A nanobody against Q9FT69

The target is the protein with UniProt accession Q9FT69, or possibly one domain of it.

Target sequence: LSTWVAHKDCLVLAATGSGKSLCFQIPALLTGKVVVVISPLISLMHDQCLKLSRHKVSACFLGSGQLDNCIEEKAMQGMYQIIYVCPETVVRLIKPLQKLAKTHGIALFAIDEAHCVSKWGHDFRPHYRKLSVLRENFCASNLEFLEYDVPIMALTATATVNVQEDILESLHLSKET

Starting nanobody: QLQLVETGGGLVKPGGSLRLSCVVSGFTFSHYAMAWVRQAPGKELEWVSGISPSGGRIYYKDSVKGRFTISTDNAKNTLYLQMSSLKPEDTAVYYCARYSKDWTNTMFDYWGQGTQVTVSS

The two are predicted to dock like this:
């Protein structure tokens, strides 16, 4: 958890129900910056937003399953501390998210259910393999207003060594930690 | 004045069907997206299905897709959930909820009282 304070990527392995989502929610609350969470399922995004709403944390999700056309515009204006987004939608939103990073700051990208990148896992989802684009588009060498690369936090409840290695490789995450 | 009232719950055997209704008053029903949210004993709230104000966009939790159908009747200000092929894991209190317009304070700004659905052999 101290890894995001040091501006480094990390892989979080935590059992379902162990408070895994707090790993990305606390940075949003502590920094006042936006946290963007990639999630594979509409129902997961709904449930997370509902939970955060009950704790008075402003949150939304973007992408297929969103019933209100205005939410995306409000999210890009910085109205939500935590933005859940499906993998295919985040790729479409790279440029708006770069603007959001400039105007409000993005504390980190959280890739929930990160095992979905791996063909060796039980829940492979091809759009997850495109998420390496986050590293490429939110690094300090490519965006002059960034002092540090925006950290990427990958989270999963279940991952064998092979799946863990595939996550690190596919998402271009730091390897020597 | 603003009310959401659910009816239609009950006890049903596995494989059975129920139709939940949510009659609304106190707001322009056709201007708001609506959802069904359930809570099983000892569990957290779980989103089940949502429908856009026009009815043109409809989404379901994967575990109920193909078994449940959400719909609206704007003339009657009523939201429905047709449930078929019910399973014991569908046992829960089912709430009708209205999506708020901007989600900055809350995702659902009004809730019904809930109706109990029990699926048991």
């Amino acid at each position: 958890l101290s890894t995001w304070v040091a501006h480094k990527d990390c892989l979080v392995l935590a059992a379902t129900g162990s408070g895994k989502s707090l790993c990305f929610q606390i940075p949003a609350l502590l920094t006042g910056k936006v946290v963007v969470v990639i999630s594979p399922l509409i129902s997961l995004m709904h449930d997370q937003c509902l939970k955060l709403s009950r704790h008075k944390v402003s949150a939304c999700f973007l992408g297929s399953g969103q019933l209100d056309n205005c939410i995306e515009e409000k999210a890009m204006q910085g109205m939500y501390q935590i933005i859940y987004v499906c993998p295919e939608t985040v790729v479409r939103l790279i440029k708006p998210l770069q603007k959001l990073a400039k105007t409000h700051g993005i504390a980190l990208f959280a890739i929930d259910e990160a095992h979905c990148v791996s063909k060796w896992g039980h829940d492979f989802r091809p759009h997850y393999r495109k998420l390496s684009v986050l590293r490429e588009n939110f690094c300090a060498s490519n965006l002059e207003f960034l002092e540090y690369d925006v950290p990427i936090m990958a989270l999963t409840a279940t991952a064998t060594v092979n799946v863990q290695e595939d996550i690190l490789e596919s998402l271009h995450l730091s390897k020597e930690t | 004045q603003l009310q959401l009232v659910e009816t239609g719950g009950g006890l049903v055997k596995p494989g059975g069907s129920l139709r939940l209704s949510c009659v609304v008053s106190g707001f322009t029903f056709s201007h708001y997206a609506m959802a069904w949210v359930r809570q099983a004993p000892g569990k957290e709230l779980e989103w089940v299905s949502g429908i856009s104000p026009s009815g043109g966009r409809i989404y379901y939790k994967d575990s109920v897709k193909g078994r449940f159908t959400i719909s609206t009747d704007n003339a009657k200000n009523t939201l429905y959930l047709q449930m078929s092929s019910l399973k014991p894991e569908d046992t829960a209190v089912y709430y009708c909820a209205r999506y708020s317009k901007d989600w900055t304070n809350t995702m659902f700004d009004y809730w019904g009282q809930g109706t109990q659905v029990t699926v048991s052999s």

The site on the target has three parts: a helical face from Ile42 to Arg54, a loop around Leu67, and a largely hydrophobic patch that includes Phe61, Ile71 and Tyr80. Residues are numbered sequentially along each chain, not by an antibody scheme. All structures and effects on binding are computed rather than measured. Each design is made from the best one so far, the incumbent, and compared with it.

1. Binding is evaluated for W103K, which is predicted to hurt it. In the binder's CDR3, Trp103 rests against target Cys60, Phe61, Gln66, Ile71 and Tyr80. With lysine, the binder can no longer be placed reliably. A slender, charged side chain is probably a poor substitute for a broad ring on this patch, and the incumbent stays.

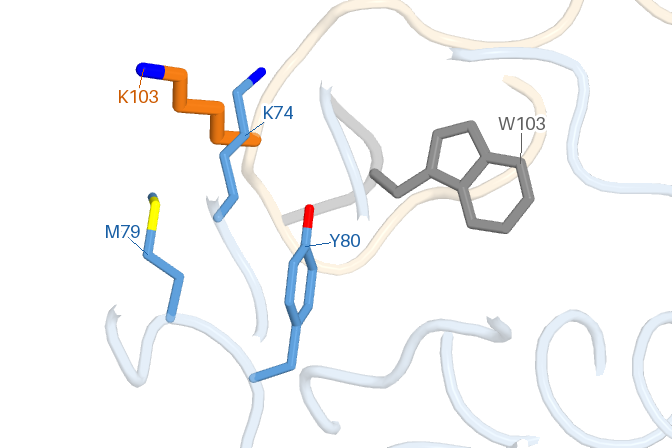
W103K near target Lys74, Met79 and Tyr80, with the old binder laid onto the new pose, the old side chain gray, the new one orange and target residues blue. In every panel, a dashed line is a polar contact in that particular model; the description keeps to bonds found in a majority of the models.

2. The binder is changed by Y59K/T104M, and a large predicted impairment follows. Binder Tyr59 covers target Ile42, Gly65 and Leu67, while binder Thr104 meets target Met79 and Tyr80. The new pose is too uncertain to interpret, and neither replacement can be blamed alone. Both are dropped.

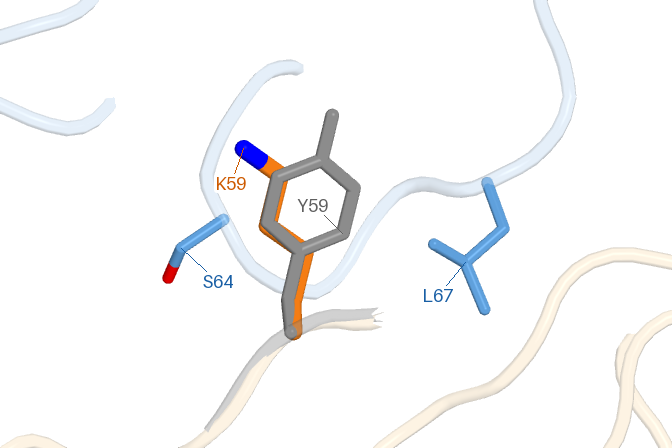
Y59K near target Ser64 and Leu67, with the old binder laid onto the new pose.

3. With A33H/N105R, the binder is expected to rank alongside the incumbent, which stays. In CDR1, His33 keeps alanine's contact with target Leu67 and extends to Asp68. In CDR3, Arg105 only grazes target Ser53, as asparagine does. Binder Tyr59 also loses target Ile42, so gains and losses may cancel.

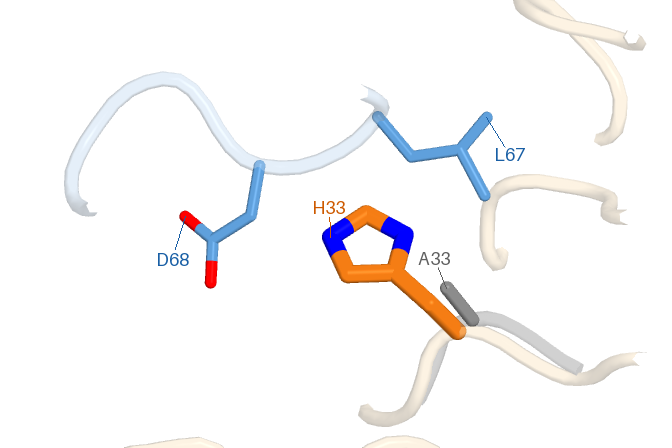
A33H beside target Leu67 and Asp68.

4. N105R/F108Y appears to improve predicted binding slightly, and this design becomes the incumbent. In CDR3, Tyr108 lies on target Leu50 just as phenylalanine does, and Arg105 remains at the fringe. Binder Tyr59 and Trp103 lose target Ile42 and Gln66, respectively. The contacts do not explain the gain.

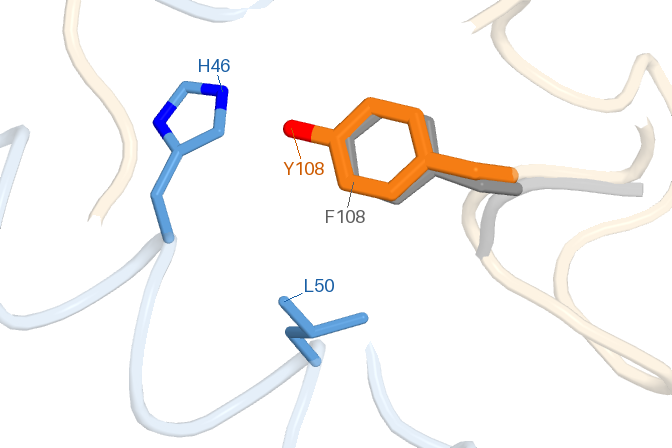
F108Y beside target His46 and Leu50.

5. The model says S30D/A33K/Y108F weakens the interface, so the incumbent stays. Binder position 30, in CDR1, has no lasting contact before or after, and either ring at 108 meets target Leu50. Binder Lys33 reaches target Asp68 as well as Leu67, but forms no salt bridge. An uncompensated charge may be costly here, although the replacements are not separated.

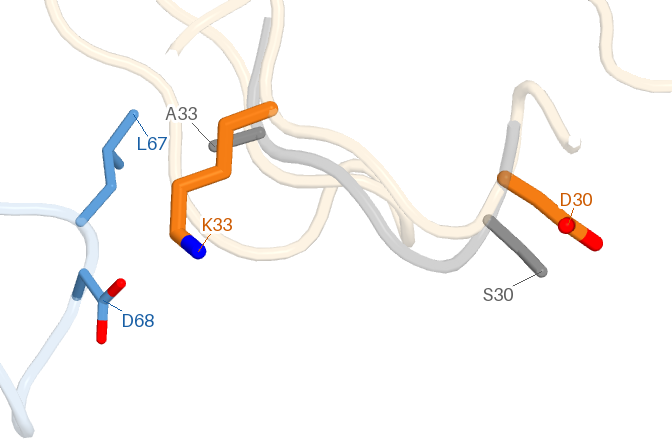
A33K and S30D, with target Leu67 and Asp68.

6. Binding is evaluated for A33I/G50Y/M107F, which hurts it in the model. Binder Ile33 adds target Asp68, and Tyr50 in CDR2 meets target His46, Gly65 and Leu67, hydrogen-bonding to the Gly65 backbone. In CDR3, Phe107 gains target Phe61 but gives up methionine's contact with Leu50 and its backbone bond to Ser53. The pose shifts, and framework Trp47 loses its hydrogen bond to target His46. The added bulk may displace the binder, and the design is dropped.

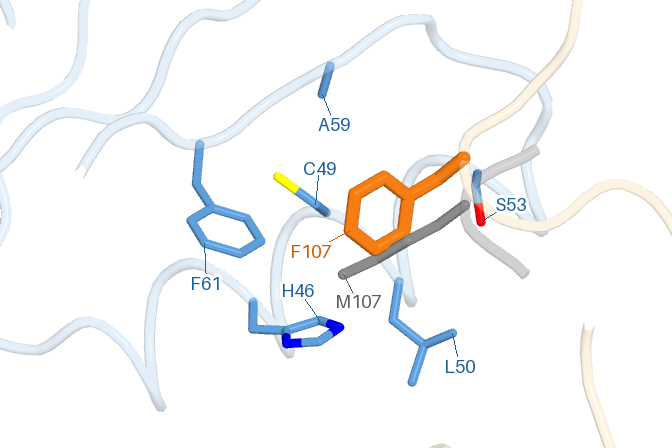
M107F among target His46, Cys49, Leu50, Ser53 and Phe61.

7. The binder is changed by A33N/T106V/Y108F. What follows is a predicted enhancement and a new incumbent. Binder Asn33 stays on target Leu67 without extending to Asp68, and the restored Phe108 still covers target Leu50. In CDR3, Val106 lacks threonine's hydroxyl and loses the hydrogen bond to target Ser53. No new contact accounts for the improvement.

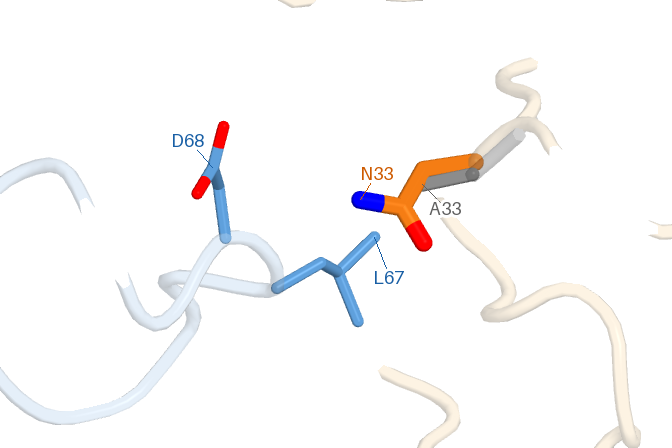
A33N beside target Leu67 and Asp68.

8. With H31S/G50T/V106T, the binder is predicted to rank above the incumbent and replaces it. Binder Thr50 presses on target Leu67, which glycine hardly reaches, and binder Thr106 recovers its bond to target Ser53. Position 31 in CDR1 stays clear of the target. These gains seem to outweigh the hydrogen bonds lost from binder Trp47 to target His46 and from binder Arg57 to target Leu67 and Asn69.

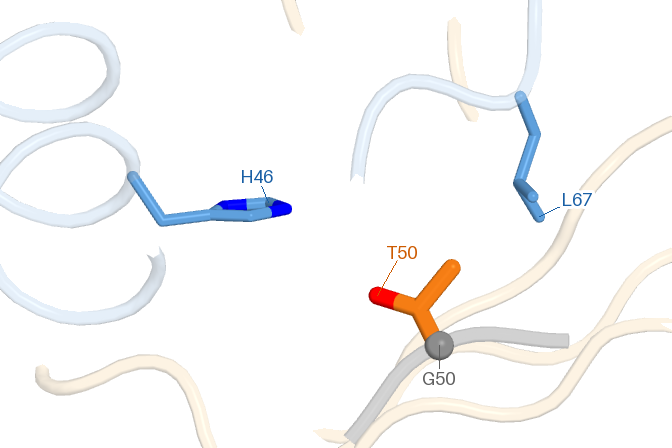
G50T beside target His46 and Leu67.

9. W103Y appears to impair modelled binding severely and is dropped. Tyrosine holds none of tryptophan's contacts with target Cys60, Phe61, Ile71 and Tyr80. Despite some new contacts elsewhere, the neighbouring CDR3 residues loosen: Thr104 leaves target Met79, and Thr106 and Met107 lose their bonds to target Ser53. Aromatic character alone seems insufficient, and the larger indole probably anchors the loop.

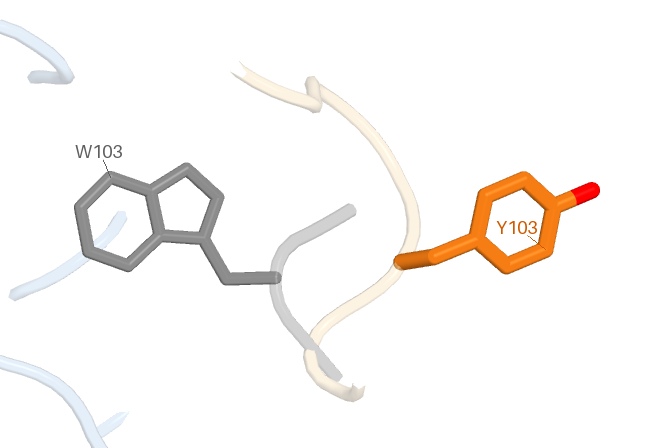
W103Y, with the old binder laid onto the new pose.

10. The model says N33Q/T50S weakens the interface, and the incumbent stays. Binder Gln33 adds a hydrogen bond to the backbone of target Leu67 and reaches Asp68, while binder Ser50 only brushes target His46 and Leu67. Other contacts appear elsewhere, but Tyr99 in CDR3 no longer rests on target His46. Added contacts need not make a better design.

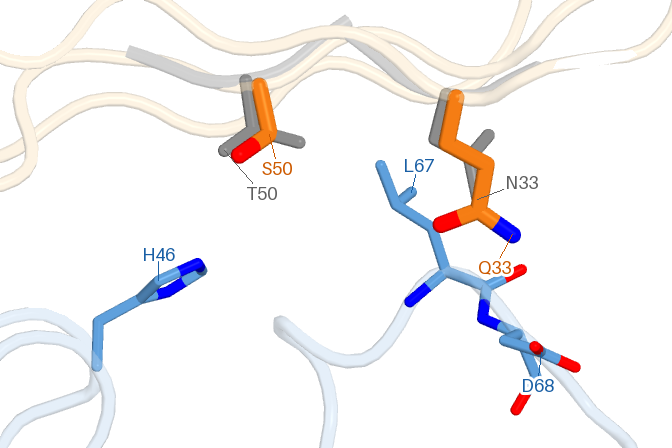
N33Q/T50S with target His46, Leu67 and Asp68.

11. Binding is evaluated for T50S alone, which is predicted to help slightly and is kept. Serine eases off target Leu67, while binder Arg57 regains its bond to that residue's backbone and framework Glu44 meets target Lys51. This points to Gln33 as the liability in the previous design, perhaps because its extra length fits poorly against the target loop.

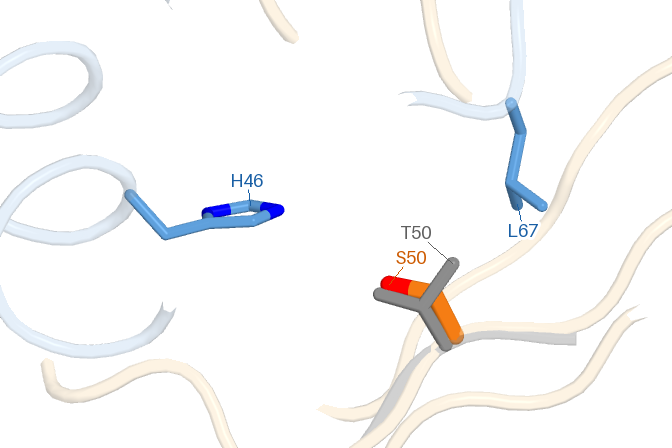
T50S beside target His46 and Leu67.

12. The binder is changed by S54K/K65Q, with no net effect on computed binding. Neither position, in CDR2 and the framework respectively, engages the target before or after. Binder Tyr59 gains a bond to the backbone of target Ser64, while binder Glu44 and Trp47 lose target Lys51 and Ile42. The incumbent stays.

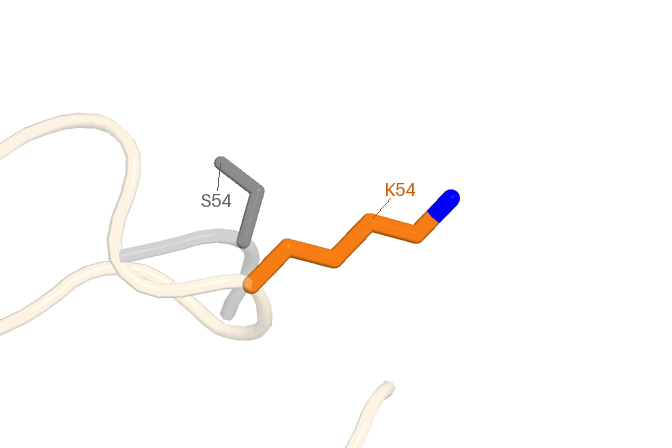
S54K on the binder, with no target residue near enough to draw.

13. With S50N/S52N, the binder is expected to rank slightly above the incumbent, and both replacements are kept. Binder Asn50 lies against target Leu67 and hydrogen-bonds to the Gly65 backbone, whereas CDR2 position 52 still only skims Leu67. Framework Lys61 gains target Ser43 as binder Glu44 leaves target Lys51. A short amide suits exposed backbone, making Asn50 a plausible but unproven source of the gain.

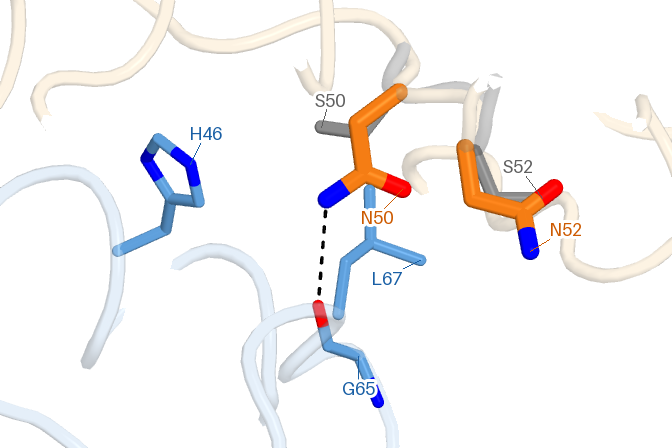
S50N/S52N with target His46, Gly65 and Leu67.

14. K61R/R105K appears to have no effect on predicted binding, so the incumbent stays. Binder Arg61 keeps the contact with target Ser43 and adds a salt bridge to Asp47, while binder position 105 has no steady partner either way. The ion pair may merely repay the cost of taking its charges out of water.

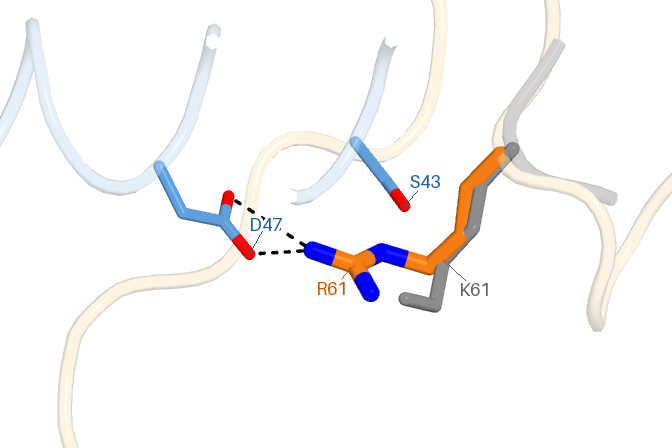
K61R beside target Ser43 and Asp47.

15. The model says N33Y/I51L/R57M greatly weakens the interface, and the design is dropped. In CDR2, Arg57 hydrogen-bonds to target Asn69 and the backbones of Gln66 and Leu67. Methionine keeps only the packing against Leu67. Binder Tyr33 bonds to the target's Leu67 backbone and reaches Asp68, binder position 51 remains marginal, and binder Asn50 loses its bond to target Gly65. Both lost hydrogen bonds and crowding may contribute.

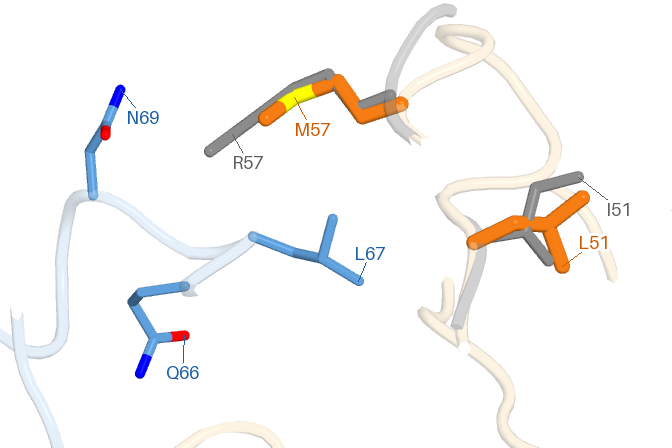
R57M and I51L with target Gln66, Leu67 and Asn69.

The best overall is design 13, which differs from the start by H31S/A33N/G50N/S52N/N105R. It is predicted to bind far better than the starting nanobody, and its interface is modelled with confidence.

Final nanobody: QLQLVETGGGLVKPGGSLRLSCVVSGFTFSSYNMAWVRQAPGKELEWVSNINPSGGRIYYKDSVKGRFTISTDNAKNTLYLQMSSLKPEDTAVYYCARYSKDWTRTMFDYWGQGTQVTVSS

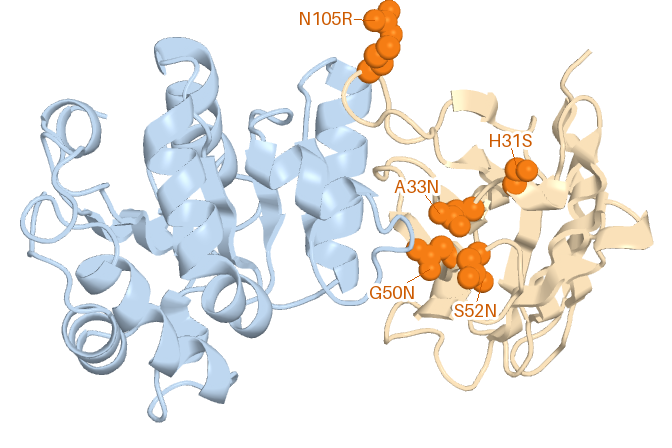
The final complex, with the target pale blue, the binder pale orange and side chains that differ from the start as orange spheres.

On the hydrophobic patch, the predictions favor tryptophan at binder position 103, supported by Thr104. On the helical face, they favor the binder's large nonpolar and aromatic side chains, Leu45, Trp47, Tyr99, Met107, Phe108 and Trp111, gathered around target His46 and Leu50. Binder Thr106 and the Met107 backbone bond to target Ser53, although valine at 106 and tyrosine at 108 also occur in improved designs.

Around target Leu67, the predictions favor packing combined with hydrogen bonds to the loop backbone. The binder supplies these through Arg57, Tyr59 and compact polar residues at 33 and 50, with asparagine at both in the best design. They discourage lysine or tyrosine at 103 and, less certainly, removal of Arg57 or Tyr59 and added bulk at 50 and 107. Side chains at 33 that reach target Asp68 occur only in neutral or poorer designs, and the extra salt bridge at binder position 61 brings no evident benefit.